The starting design was an 82-residue minibinder that laid its second and third helices against the target, a T6SS immunity protein Tdi1 C-terminal domain-containing protein from Gammaproteobacteria. Structures and outcomes here were computed, with binding judged by scoring predicted interfaces rather than by measurement.

Target: MQFIWEVSDVEIDTLLPQWKWLLNPTGKPLYLTIMGDWLFGEVDGSISLLSVLDGTYETIASDFHEYNKMNKSQDWCDNVFLTSWYDLALEHGLQPKQDECLGWNLHPIIGGEFCMENLQVFTMKVYQSLMSQLHFQLQHANT

Starting design: HKRKSESDEEARRRSFRRRRRVMRRISRASGVSSSIRAAIIARLILFLFRQLFQVIADENYDKKDIRQIIKVLRVLIKALID

Co-folded model of the target and the binder:
Amino acid sequence: MQFIWEVSDVEIDTLLPQWKWLLNPTGKPLYLTIMGDWLFGEVDGSISLLSVLDGTYETIASDFHEYNKMNKSQDWCDNVFLTSWYDLALEHGLQPKQDECLGWNLHPIIGGEFCMENLQVFTMKVYQSLMSQLHFQLQHANT
Amino acid sequence: HKRKSESDEEARRRSFRRRRRVMRRISRASGVSSSIRAAIIARLILFLFRQLFQVIADENYDKKDIRQIIKVLRVLIKALID
């Protein structure tokens, strides 16, 4: 199972509209990860991450050269892509299929723990919708 | 001595703690109280019921999506009560 892949038109058209409220972007979606995160290429050449865990759309590298340099570091990948959680999930027999991802049964910000018992396989469509709605509600909850 | 993988597991636990610490710092900047958390969970439950209806109404719906939504609803309802 690949950790990260080039996005398809189907994935862009069916999954990304749910994040419209967060994406005020000109960036081009490039990659999707098995943890449900998205990478974008911006017009200025920078690389941005849509983190479904954080609910953020932020620059992670100033250009593709820097991105390629940094993605060789195990610590950097773990911080950005949660690769240690992916490795642990595989060791415990979680095997996401096509159109599935790994995700948190109860998100940590609303009470879940960062532990293997809280990690499970989701359909990508359901998880993207759930994470998008959670972070949308977080932005608008203090009213 | 249980297994050679215990050293690898310890390294992964340190990485998880670092990641968790960063996430907690970011989340604390937004200030989520227990009453706001309960309101968010309740709104997620309502959202998921709406999603469930939309999935069922889709002529090409996938029962896997229905099953997943129901599973998440159970988790959220429990978290609201707890």

Binder helix 2 followed the target helix from S129 to L138 and reached loop residue I110. Helix 3 covered target N105, L106 and F122 to L130, while helix 1 touched target F114.

The opening step was V32L/I41D/V75H. Binder V32 had rested on target I109, I41 on I110, and V75 on N105 and L106. The variant scored below the start. L32 moved to target L138, D41 only grazed I110, and H75 lost L106. Polar groups may have suited these hydrophobic spots poorly, though no substitution was isolated.

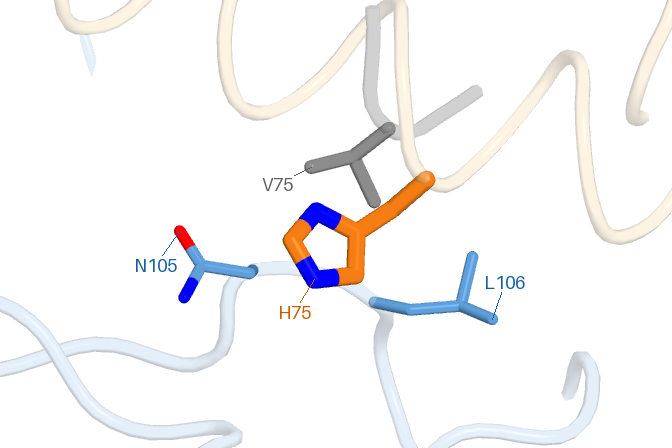
V75H near target N105 and L106, with the old side chain gray, the new one orange and target residues blue. Each close-up shows one of several predicted models, with close polar atoms joined by dashes; the text goes by what most predictions agree on, which may be fewer bonds.

V32L/I40W paired the same loop substitution with a change at I40, which lay against target Q137 and L138. It was a much poorer predicted binder. The binder repositioned, L32 found no lasting partner, and W40 kept only L138. Tryptophan may have been too bulky here, although L32 could share the blame.

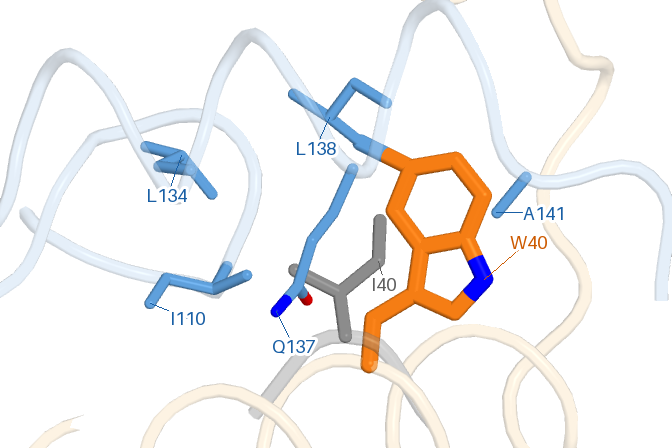
I40W with target I110, L134, Q137, L138 and A141.

In F16P/R19Y/I36V, the two helix 1 residues had lacked stable contacts, and I36 had brushed target A141 and N142. The set was predicted to be neutral. Y19 reached target W85 without evident benefit, and P16 stayed off the interface, perhaps explaining why a helix breaker was tolerated.

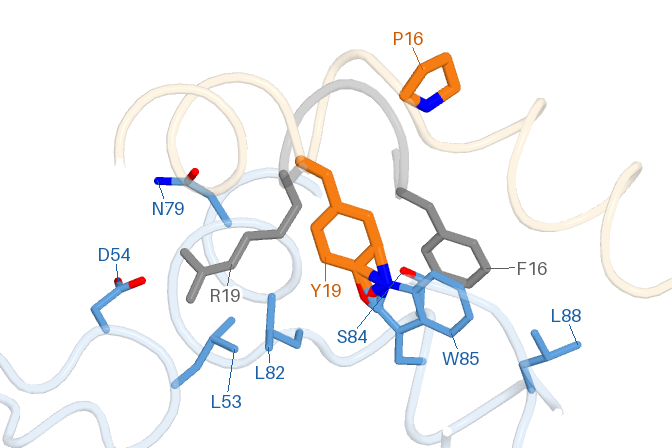
R19Y and F16P, with target residues including L82, S84 and W85.

M23Y/F47H altered the residues touching target F114 and target S129 and Q133, respectively. Predicted binding held level. Y23 let go of F114, while H47 hydrogen-bonded to S129 and Q133, so a polar ring seemed acceptable beside these polar partners.

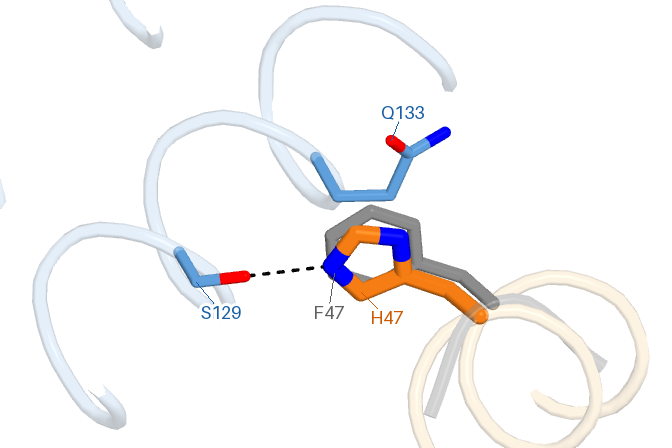
F47H beside target S129 and Q133.

Next came R18N/S27T/R43A. Of these residues, only R43 had engaged the target, hydrogen-bonding to Q137. The variant scored on a par with the start. N18 skimmed target D78 and N79, T27 skimmed I109, and A43 still touched Q137, suggesting that the lost hydrogen bond mattered little.

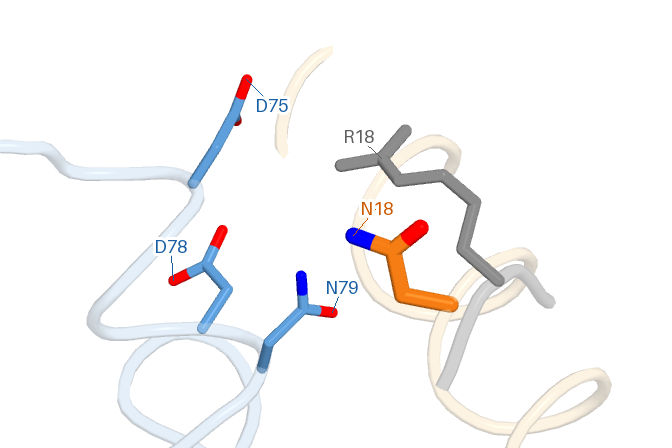
R18N near target D75, D78 and N79.

R20H/I40Y/L76Q replaced the unengaged R20, I40 on target Q137 and L138, and L76 at the fringe of target L106 and I110. This was predicted to diminish binding sharply. H20 remained free, Y40 added target A141, and Q76 hydrogen-bonded to the N105 backbone. Ring bulk at 40 or polarity at 76 may have outweighed those gains.

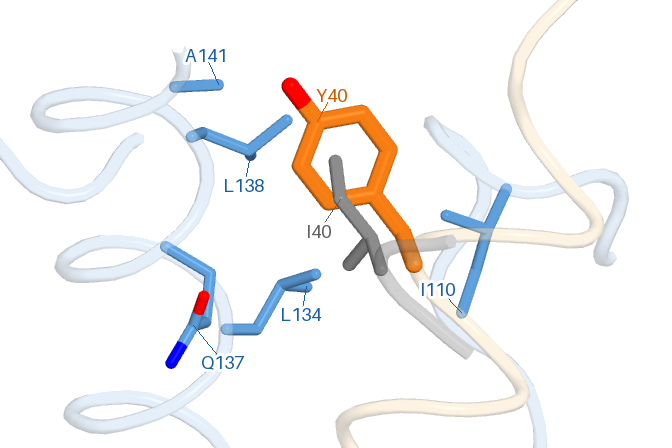
I40Y among target I110, L134, Q137, L138 and A141.

With S15Y/I41L, the outgoing serine had no regular partner and the isoleucine touched target I110. The predicted effect was neutral. Y15 met target W85, while L41 only grazed L106 and I110. As with Y19, an aromatic contact to W85 brought no apparent advantage.

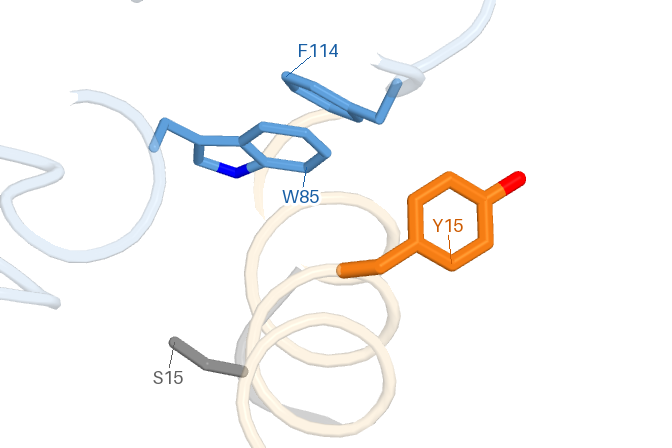
S15Y near target W85 and F114, with the old binder laid onto the new pose.

K64N/Q68D fell in helix 3. K64 had formed a salt bridge with target E100 and touched T123, while Q68 lay over F122 and V126 and hydrogen-bonded to the T123 backbone. The pair was predicted to boost binding and became the running best. N64 largely withdrew, D68 kept the glutamine's contacts, and binder R67 took over target E100 as the binder resettled. The shorter aspartate may have fitted more snugly, but neither substitution was tested alone.

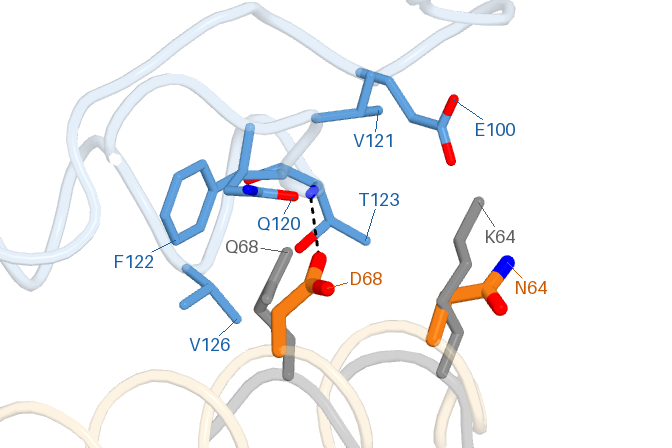
Q68D and K64N with target E100, F122, T123 and V126.

On that background, I40Y/R43N/V72A changed I40 and R43, both beside target Q137, and V72, which sat on target F122 and L130. The result scored below the running best. In an altered binding position, Y40 spanned target I110, Q137, L138 and A141, and N43 kept Q137. A72 lost F122 and scarcely reached L130, so an underfilled hydrophobic patch plausibly contributed, as might the tyrosine.

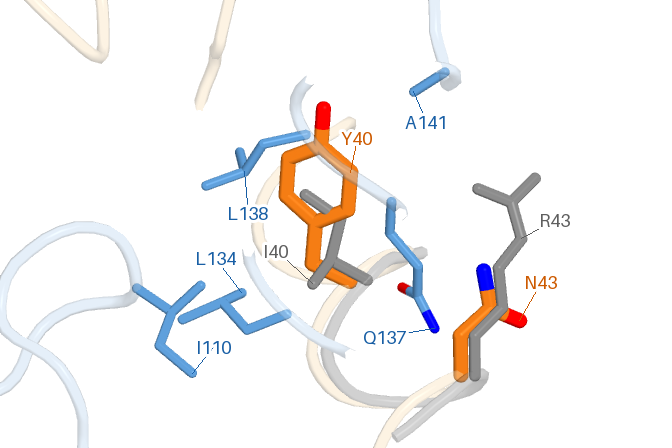
I40Y and R43N with target I110, Q137, L138 and A141.

A29F/D65E/K71R followed. A29 had only brushed target I109, and K71 had brushed N105, Q120 and V121. D65 had touched target T123 and V126, with a hydrogen bond to T123 and a salt bridge to K125. This was a better predicted binder and took over as the running best. F29 settled on I109, and R71 lay along Q120, hydrogen-bonding to N105 and the V121 backbone. E65 stayed on T123 and V126 but gave up the polar bonds. The longer reach at 29 and 71 offered the likeliest explanation.

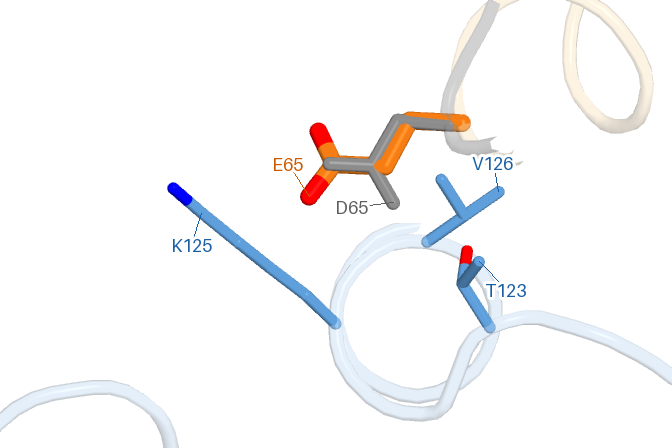
D65E beside target T123, K125 and V126.

Before R18H/I40F, R18 lay across target S84, W85 and L88, and I40 across I110, Q137 and L138. The pair was predicted to be deleterious. H18 hydrogen-bonded to target D78 and W85, and F40 added L134, but the binder moved and its R21 lost a salt bridge to target D75. A ring at 40 may again have disturbed the fit.

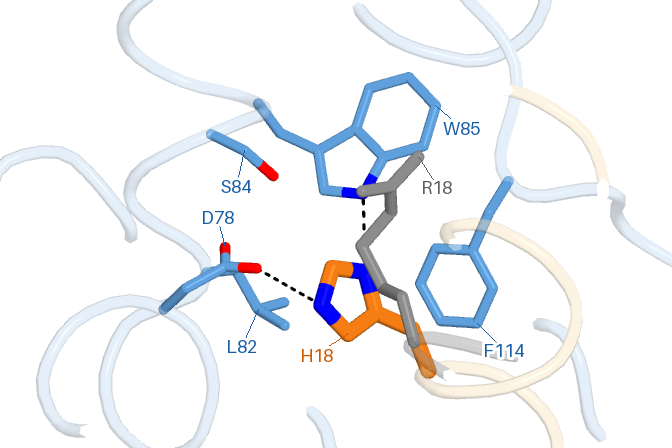
R18H near target D78, L82, W85 and F114, with the old binder superposed on the new pose.

D62L/D68K/V72F involved D62, marginally in touch with target T123, D68, hydrogen-bonded to it, and V72 on target F122 and L130. It scored far below the running best. L62 lost contact, and K68 traded its T123 bonds for a salt bridge to target E100. F72 spread to target N105, V126 and Y127, while binder E65 came off V126. Charge reversal and crowding may both have unseated helix 3.

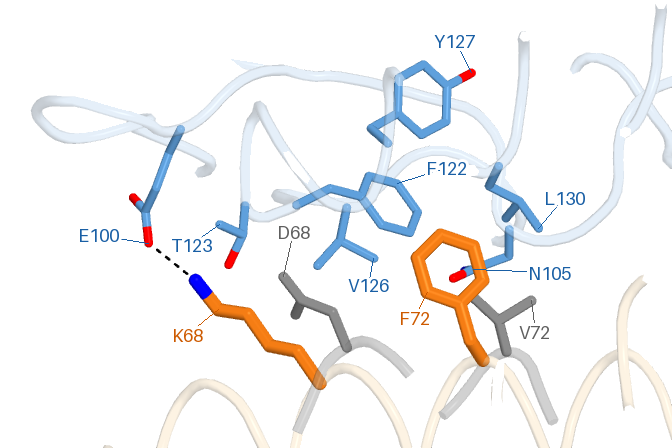
V72F and D68K with target E100, F122, T123, V126 and L130.

In R3Y/I26F/Q51E, R3 had paired with target E91, I26 had touched L53, P108 and F114, and Q51 had grazed S129. Predicted binding was essentially unchanged. Y3 disengaged, F26 kept L53 and F114, and E51 remained peripheral. Binder R14 picked up target E91, possibly compensating.

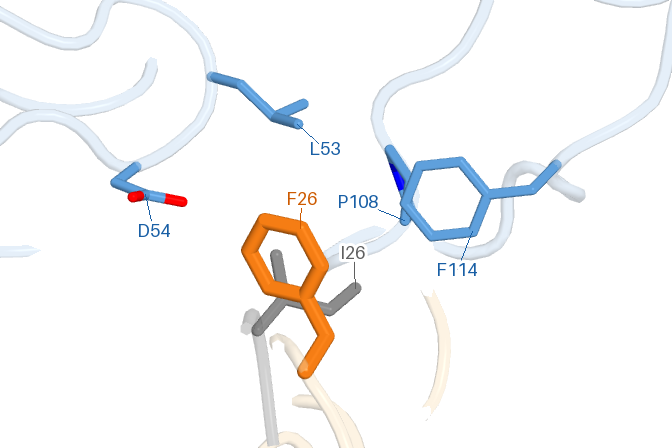
I26F with target L53, D54, P108 and F114.

E6L/V75T replaced an unengaged glutamate and the valine on target N105 and L106. It scored about level with the running best. The binder rearranged, bringing L6 onto target D87 and L88 while binder R18 lost its contacts. T75 kept both partners, probably because threonine resembles valine in shape.

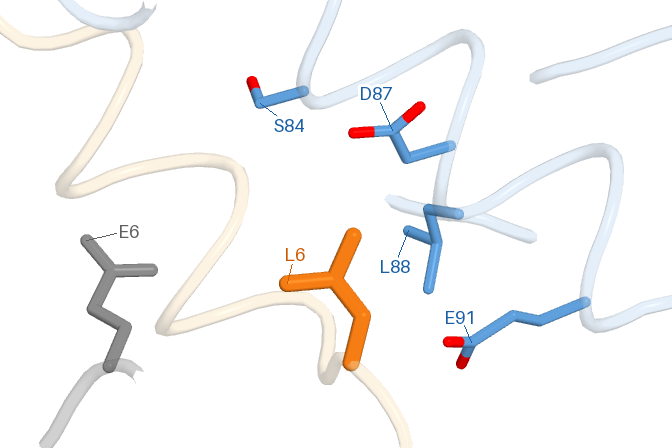
E6L near target S84, D87, L88 and E91, with the old binder overlaid on the new pose.

For V22I/I69P/R71W, V22 had nestled against target L82, W85 and F114, I69 against V126, and R71 against N105, Q120 and V121. The set was predicted to be strongly deleterious. I22 added target L53 and W104, and P69 kept V126, but W71 held only N105 and binder E65 came away. Proline may have distorted helix 3, compounding the loss of the arginine.

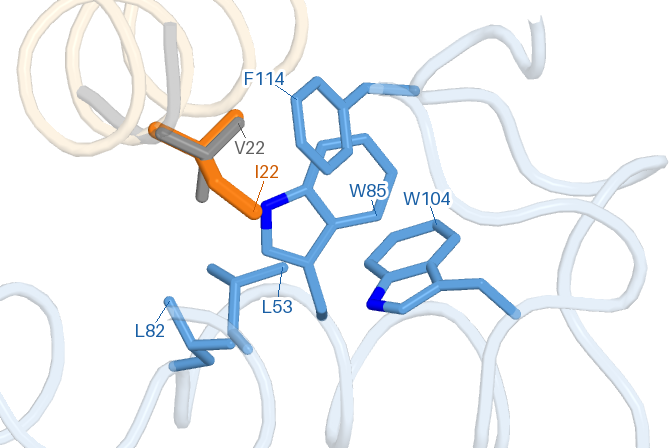
V22I among target L53, L82, W85, W104 and F114.

I41N/E65D changed I41, on target I110, and E65, on target T123 and V126. It scored neither clearly above nor below the running best. N41 only skimmed I110, while D65 regained its T123 hydrogen bond and K125 salt bridge. Either acid thus appeared workable, suggesting that the earlier gain owed more to F29 or R71.

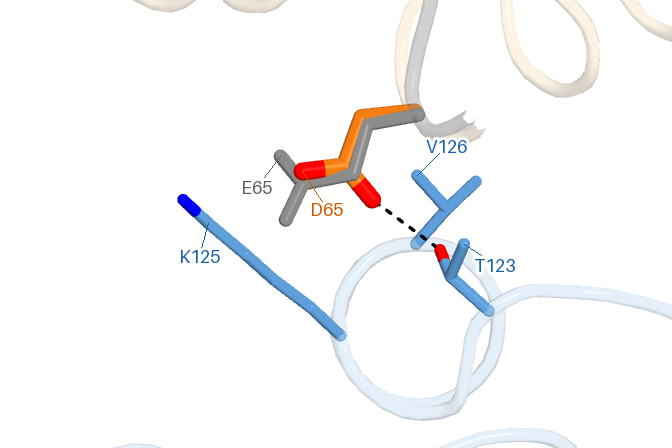
E65D with target T123, K125 and V126.

The best design overall carried A29F/K64N/D65E/Q68D/K71R. It was a better predicted binder than the start, with a confidently modelled interface.

Final design: HKRKSESDEEARRRSFRRRRRVMRRISRFSGVSSSIRAAIIARLILFLFRQLFQVIADENYDKNEIRDIIRVLRVLIKALID

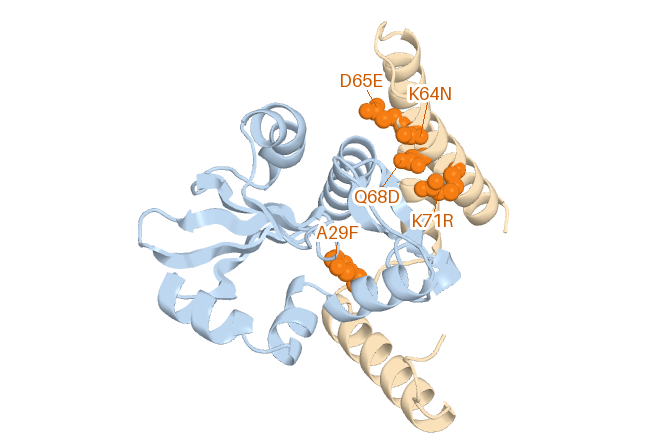
The whole final complex, with the target pale blue, the binder pale orange and side chains differing from the start as orange spheres.

The predictions favored an unbroken helix 3, with aspartate at 68 bonding to target T123, arginine at 71 reaching N105 and V121, and either acid at 65. Valine suited 72, against target F122 and L130, and valine or threonine suited 75, against L106. Helix 2 did best with isoleucine at 40 and retained leucines at 44 and 48 along target L130 to L134, while 41, 43 and 47 were more tolerant. Phenylalanine at 29 covered target I109. In helix 1, V22 and I26 filled the hydrophobic patch around target F114, and R21 and R25 met the acidic D75, D78 and D54.

Because substitutions always came in groups, the cautions remain inferences. The predictions argued against aromatic rings at 40, much smaller or larger residues at 72, lysine at 68, proline at 69 and tryptophan at 71. Extra contacts alone, including those to target W85, did not reliably improve predicted binding.